A surface that mixes exposed hydrocarbon, charged side chains and open backbone poses a chemical problem: a binder must cover the nonpolar parts while replacing the water it strips from the polar ones. Such a site lies on the helices and loops of this target, a DNA-binding helix-turn-helix protein from the Terrabacteria group. The binder is an antibody Fv with heavy (HC) and light (LC) chains, each numbered sequentially. All structures and binding outcomes here are predictions, with no measurement behind them.

Target sequence: MNKYEVNIYDQIARNIKKYRHEAGITQAVLAERVGVSHEFIRRIESKKGAKTFSVDTIWKISLALNIEVGKLFEIDIDEVVNS

Starting design: VH: EVQLVQSGAEVKKPGASVKVSCKASGYNIGFHLTYWVRQAPGQGLEWIGEILRQLGYTNFNEKFKSRATLTVDTSTSTAYLELSSLRSEDTAVYYCARRPRYDYWGQGTLVTVSS VL: DIQMTQSPSSLSASVGDRVTITCKASQNIKNALAWFQQKPGKAPKGLIYSISKLQSGVPSRFSGSGSGTDFTLTISSLQPEDFATYYCQQSRSPRPTFGQGTKVEIK

Modelled complex:
Amino acid sequence: MNKYEVNIYDQIARNIKKYRHEAGITQAVLAERVGVSHEFIRRIESKKGAKTFSVDTIWKISLALNIEVGKLFEIDIDEVVNS
Amino acid sequence: EVQLVQSGAEVKKPGASVKVSCKASGYNIGFHLTYWVRQAPGQGLEWIGEILRQLGYTNFNEKFKSRATLTVDTSTSTAYLELSSLRSEDTAVYYCARRPRYDYWGQGTLVTVSS
Amino acid sequence: DIQMTQSPSSLSASVGDRVTITCKASQNIKNALAWFQQKPGKAPKGLIYSISKLQSGVPSRFSGSGSGTDFTLTISSLQPEDFATYYCQQSRSPRPTFGQGTKVEIK
């Protein structure tokens, strides 16, 4: 286990999915709240390819999920290992 | 501490409008979803709609979409539900809430619509 | 819209009894299920979110279970203060919906 080799965008994406599931909403509902397409949220949460997204997008998602933005930056070594 | 305090009871005639306020303390209401729910006498809970002011997001139960308006005044930390063209079946207790993680509810506002 | 159906509509039980209330969704709602308690003349109070996660300050005698379309609220040892109406709610779709409620009366 190597806690220093975490891809921060992959970690943020996993946290988006985690907190979306905790909020009990679909990708489509999240997209509607944020004001983006369903495909945009699907691409963010996808395990395919390299992805990046703006700080503004991260903040808007945190508002739509009703969480503090810092929650999306949590680094959890156990989740990285188990995913 | 988080608290939601609603405006007092209202009595209205059919065809009138009502505007219920929900004042939030302990957080910035503009950055959080505010839900509106009502409960007619002896009935269950009915979702009216929700607002997230910072994102310009509103969403309504189709039943209310043509008659309901949701707003937030960030300077007073107050959310508002306005319901127009009132009918007797709109008689209910109206609640505001901030639900997902902290489950805070206003105390409710009774709106009575009678001729 | 996703319909939420609770059973029973009402029940009577004694203090100390194990009480089970069920909620069925008309389609799969994954983990987007919450339970609320409402006492007469009071606003609803959240008990459980994401099927089984207790809200802060909720006694451990309350538990939730289920998946997909079938969900259960359990009170392991009913107390006098548990007299209330209980509602399930889905938030999977853009338009949240509530079950019709289950009234719990204590003998």

Initially, HC Phe31, Leu52, Gln54 and Leu55 cover a patch around target Trp59 and Leu63, while the LC meets target residues 21 to 29. Each trial is compared with the template, the best design so far.

Trial 1 combines HC Leu52→Phe with HC Tyr57→Asn, and predicted binding is far weaker. In the template, Leu52 rests on target Leu63, and Tyr57 lies against target Glu32 and Arg33. The variant has no reliable pose, so crowding by phenylalanine and loss of the tyrosine ring are both only possibilities.

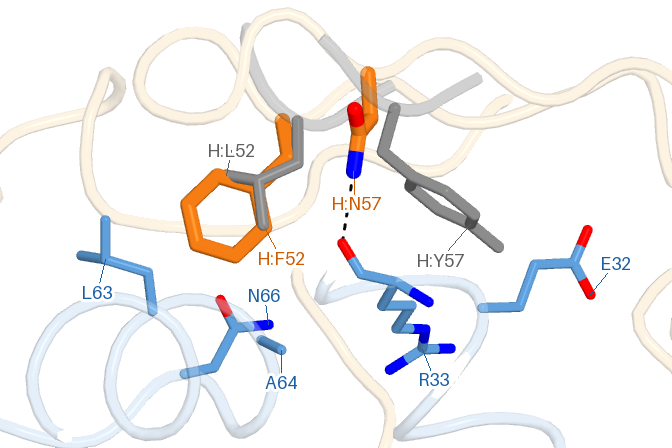
HC Tyr57→Asn and Leu52→Phe near target Glu32, Arg33 and Leu63, with old side chains gray, new ones orange and target residues blue. Each close-up shows one of several predicted models, with close polar atoms joined by dashes; a bond that most other predictions lack is treated as absent in the text.

Trial 2, HC Tyr57→Arg with LC Ser91→Gly, is far inferior by the score. Ser91 only grazes target Ala23, Gly24 and Ile25, and the variant cannot be placed with confidence. Arginine might be repelled by target Arg33, but the two edits cannot be separated.

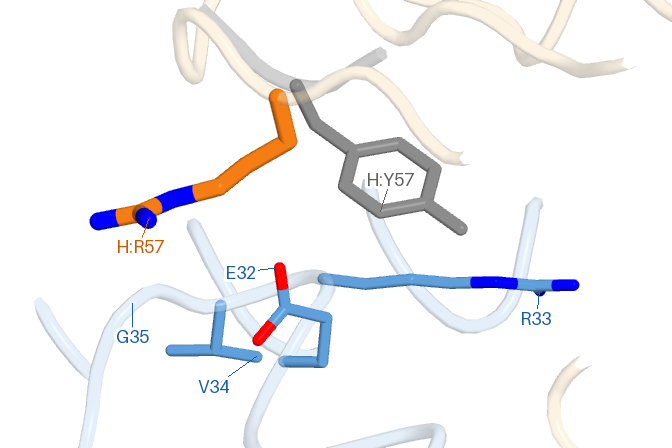
HC Tyr57→Arg beside target Glu32 and Arg33.

Trial 3, LC Arg92→His, leaves predicted binding about the same. Histidine keeps the packing against target Thr26 and adds a backbone hydrogen bond with it. Elsewhere, LC Asn31, Ala32 and Ser50 lose their contacts with target His21, Gly24 and Glu22, respectively, perhaps cancelling the gain.

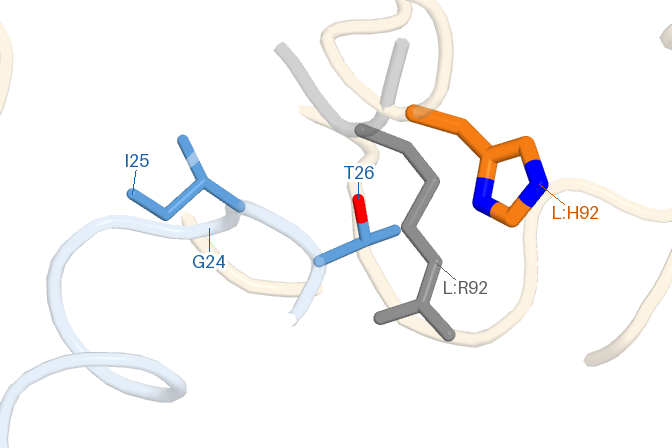
LC Arg92→His beside target Gly24, Ile25 and Thr26.

Trial 4 pairs HC His32→Tyr with LC Ser91→Ala and is predicted to weaken binding. The edits replace a hydrogen-bond partner of target Asn66 and remove a hydroxyl near target Gly24. With the resulting pose uncertain, neither can be singled out.

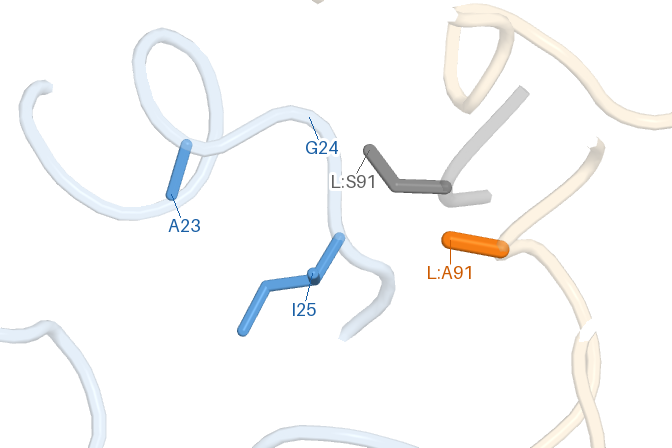
LC Ser91→Ala beside target Ala23, Gly24 and Ile25.

In trial 5, LC Asn31→Arg makes little difference by the score. Asparagine hydrogen-bonds to the backbone of target His21, whereas arginine finds no stable partner. The bond from LC Ser50 to the target Glu22 backbone also disappears, suggesting that these two bonds contribute little overall.

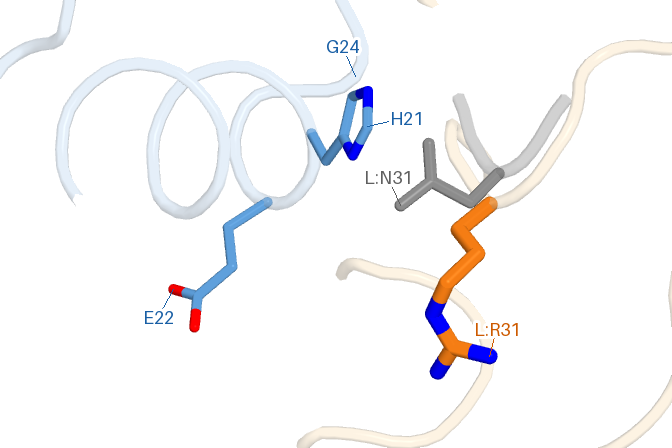
LC Asn31→Arg near target His21, Glu22 and Gly24.

Trial 6, LC Arg95→Pro, is predicted to strengthen binding. Neither side chain touches the target consistently. Elsewhere, HC Arg101 gains packing against target Ile67 and LC Lys53 against target Glu22, while HC Pro100 loosens from target Asn66. Proline restricts backbone rotation, so it may act by shaping the third LC binding loop. This variant becomes the template.

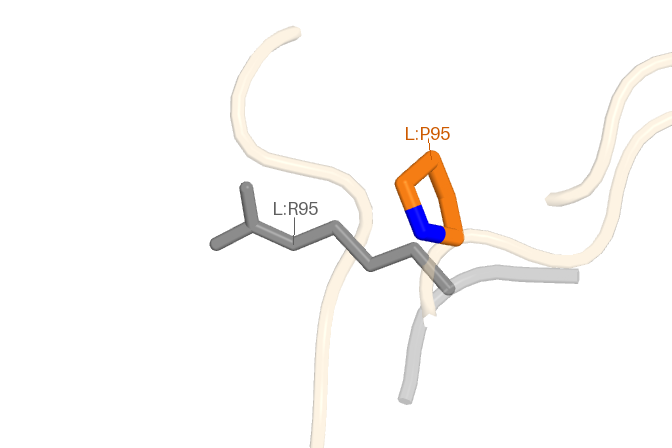
LC Arg95→Pro, with no target residue close enough to draw.

Trial 7 repeats LC Asn31→Arg on the new template, and predicted binding is essentially unchanged. Again the hydrogen bond to the target His21 backbone goes without replacement, and again it appears dispensable.

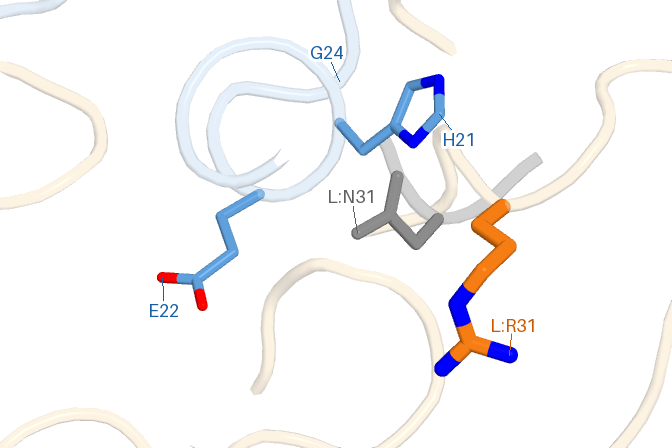
LC Asn31→Arg beside target His21, Glu22 and Gly24.

Trial 8, HC Pro100→Gly with LC Pro96→Ala, is superior by the score. HC residue 100 only brushes target Asn66 before and after, and LC residue 96 has no lasting contact. The packing gained in trial 6 is lost, so contacts do not explain the result. Replacing prolines may let the loops settle differently, though neither edit can be credited alone. Both enter the template.

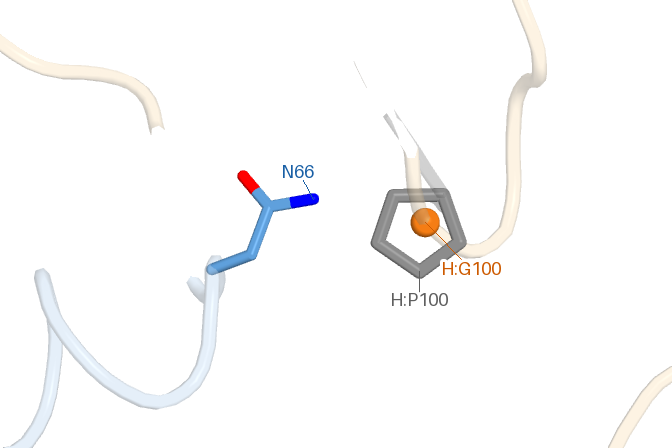
HC Pro100→Gly near target Asn66.

With HC Tyr57→Met in trial 9, predicted binding is much weaker. No dependable pose remains, and this time the loss belongs to position 57 alone. A flat ring probably covers the hydrocarbon stems of target Glu32 and Arg33 better than a flexible chain does. All three variants lacking this tyrosine fare very poorly.

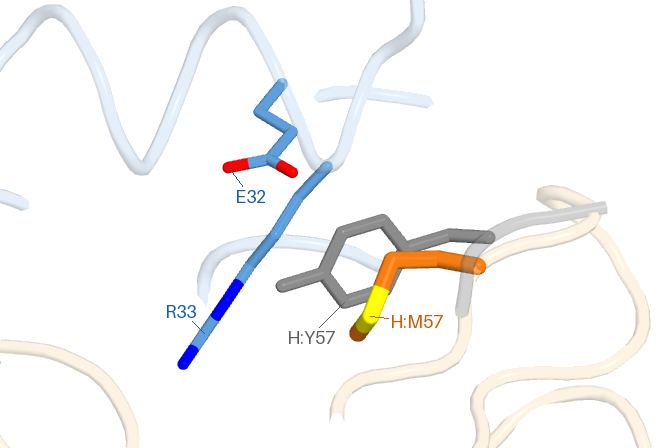
HC Tyr57→Met beside target Glu32 and Arg33.

Trial 10, LC Arg92→Phe, is inferior by the score. Both side chains pack against target Thr26, so the contacts offer no clear cause. Since histidine is tolerated on an earlier template, this position may prefer a side chain with polar groups.

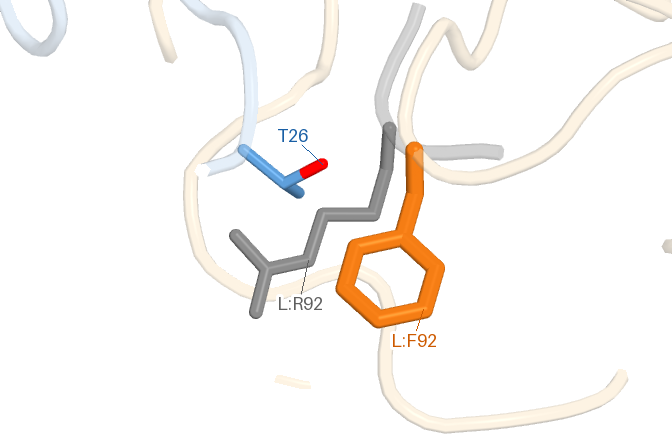
LC Arg92→Phe beside target Thr26.

In trial 11, HC Leu52→Met is predicted to weaken binding. Methionine still meets target Leu63, so the contact itself survives. Its longer, unbranched chain may fit less snugly or lose more freedom on binding.

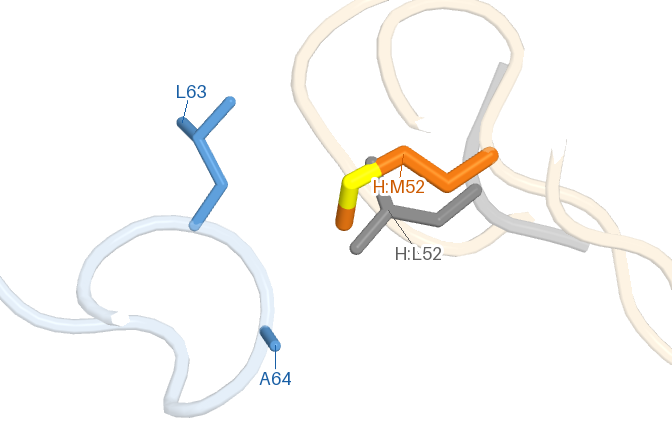
HC Leu52→Met near target Leu63 and Ala64.

Trial 12 joins HC Gln54→Leu to HC Gly100→Ser and proves far inferior by the score. Leucine covers target Trp59 and Leu63 as glutamine does, and serine, like glycine, hardly reaches target Asn66. However, HC Phe31 loses its packing against target Trp59. Either edit could be disturbing the fit, and extra hydrophobic character evidently offers no guarantee.

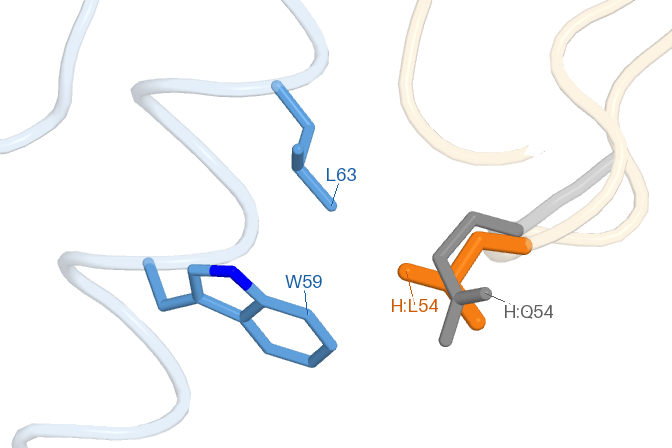
HC Gln54→Leu beside target Trp59 and Leu63.

For trial 13, HC Leu52→Glu, predicted binding is far weaker. A nonpolar contact with target Leu63 gives way to an uncertain pose. The likely cost is stripping water from a carboxylate beside hydrocarbon that cannot compensate its charge.

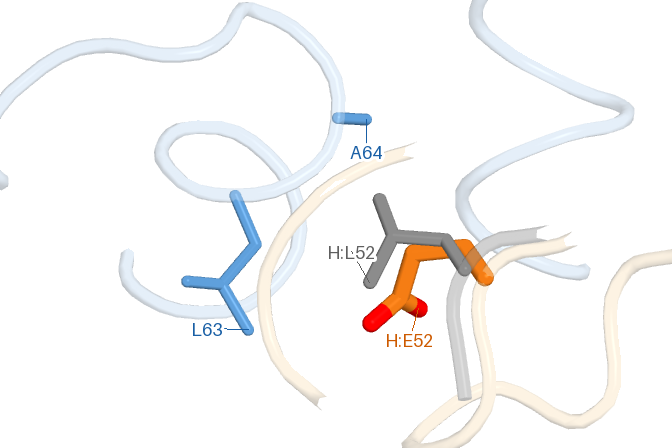
HC Leu52→Glu near target Leu63 and Ala64, with the variant laid onto the earlier design's pose.

Trial 14 introduces LC Ser91→His, and predicted binding is stronger. Serine merely skims target Gly24, whereas histidine hydrogen-bonds to the backbone of target Ala23. Its greater reach plausibly satisfies an exposed carbonyl at the helix end, outweighing the loss of a backbone hydrogen bond between HC Arg99 and target Asn66. The edit joins the template.

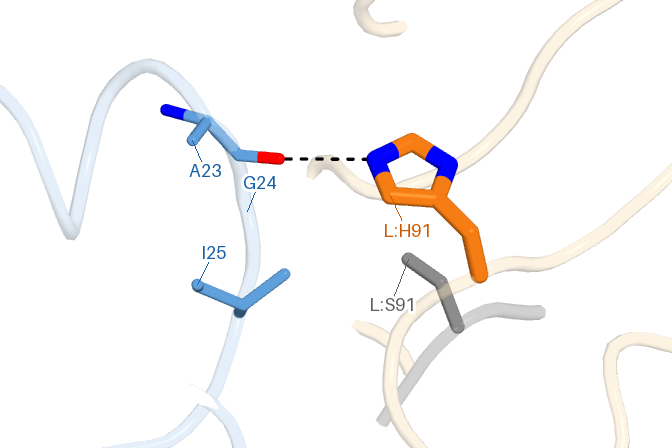
LC Ser91→His beside target Ala23, Gly24 and Ile25.

Trial 15, HC Leu52→Ile, is level with the template by the score. Leucine now touches target Leu63 and Ala64 only lightly, and isoleucine does the same while also grazing target Arg33. LC Pro94 loses its packing on target Val29 without a clear net penalty. Set against methionine and glutamate, the result suggests that a compact, branched hydrocarbon suits HC position 52.

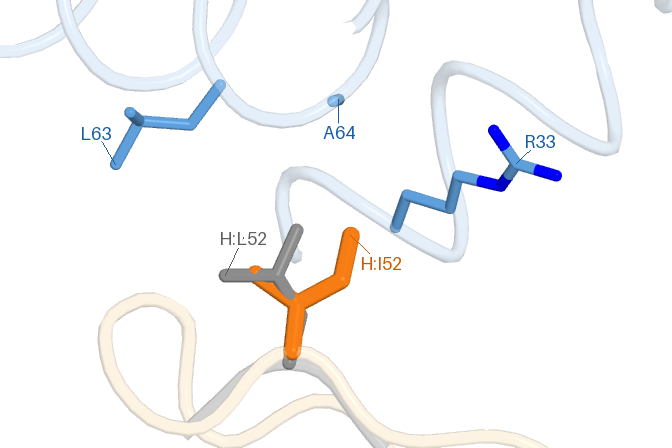
HC Leu52→Ile near target Arg33, Leu63 and Ala64.

Trial 16 combines HC Phe31→Leu with LC Asn31→Arg and is predicted to weaken binding. Leucine retains contact with target Trp59 and Leu63, while arginine loses the bond to the target His21 backbone. HC Arg99 regains its bond with target Asn66, but HC Arg101 approaches the like charge of target Lys71. Because the LC edit is neutral on earlier templates, suspicion falls on the lost aromatic ring, although that edit is not tested alone.

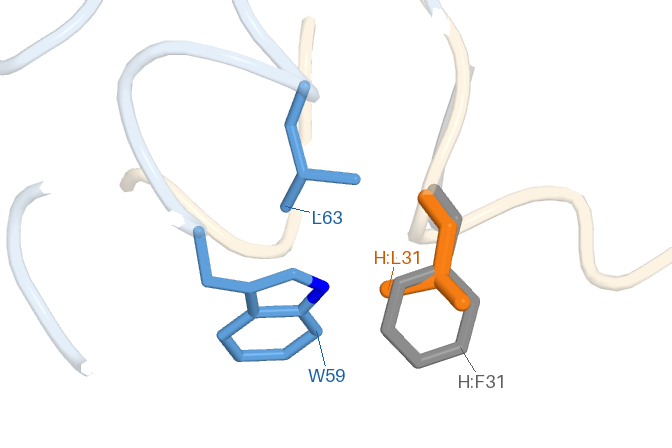
HC Phe31→Leu beside target Trp59 and Leu63.

In trial 17, LC Pro94→Leu is inferior by the score. Proline sits against target Val29, a contact that leucine fails to keep. Hydrogen bonds gained between HC Asn59 and target Glu32, and between HC Arg99 and target Asn66, do not compensate. Since trial 15 loses the same packing at little cost, proline's control of loop shape may matter as much as its contact.

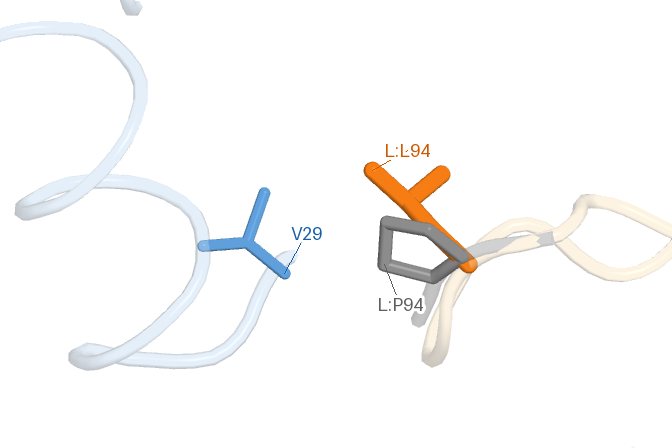
LC Pro94→Leu near target Val29.

The best design overall comes from trial 14 and carries HC Pro100→Gly, LC Ser91→His, LC Arg95→Pro and LC Pro96→Ala. It is far superior to the starting design by the score, although its modelled interface is only moderately certain.

Final design: VH: EVQLVQSGAEVKKPGASVKVSCKASGYNIGFHLTYWVRQAPGQGLEWIGEILRQLGYTNFNEKFKSRATLTVDTSTSTAYLELSSLRSEDTAVYYCARRGRYDYWGQGTLVTVSS VL: DIQMTQSPSSLSASVGDRVTITCKASQNIKNALAWFQQKPGKAPKGLIYSISKLQSGVPSRFSGSGSGTDFTLTISSLQPEDFATYYCQQHRSPPATFGQGTKVEIK

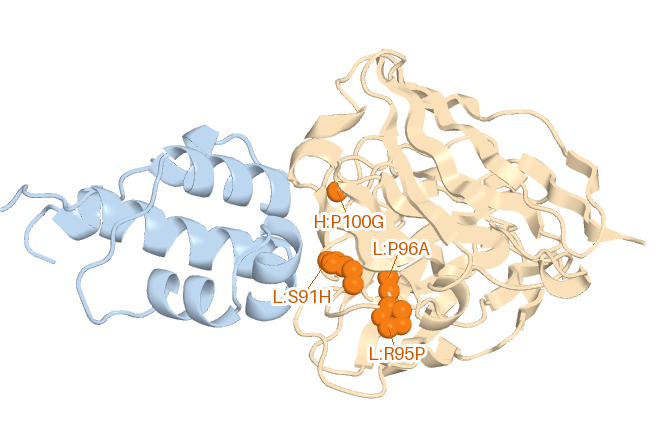
The whole final complex, with the target pale blue, the binder pale orange and side chains that differ from the start as orange spheres.

Against this target, the predictions favor covering the patch formed by its Trp59, Lys60, Leu63 and Ala64 with HC Phe31, Gln54 and Leu55, flanked by leucine or isoleucine at HC 52. They favor tyrosine at HC 57 across target Glu32 and Arg33, the latter also forming a salt bridge with HC Glu50. Around target residues 23 to 29, they favor histidine at LC 91 to bond with the backbone, proline at LC 94, and a polar side chain at LC 92, where arginine bonds to the target Gly24 backbone despite lying near target Arg20. LC 31 is more permissive. Loop residues with little direct contact also count, with LC Pro95 and the pairing of HC Gly100 with LC Ala96 preferred. The changes to avoid are removing the ring at HC 57, placing glutamate or methionine at HC 52, and putting phenylalanine at LC 92 or leucine at LC 94.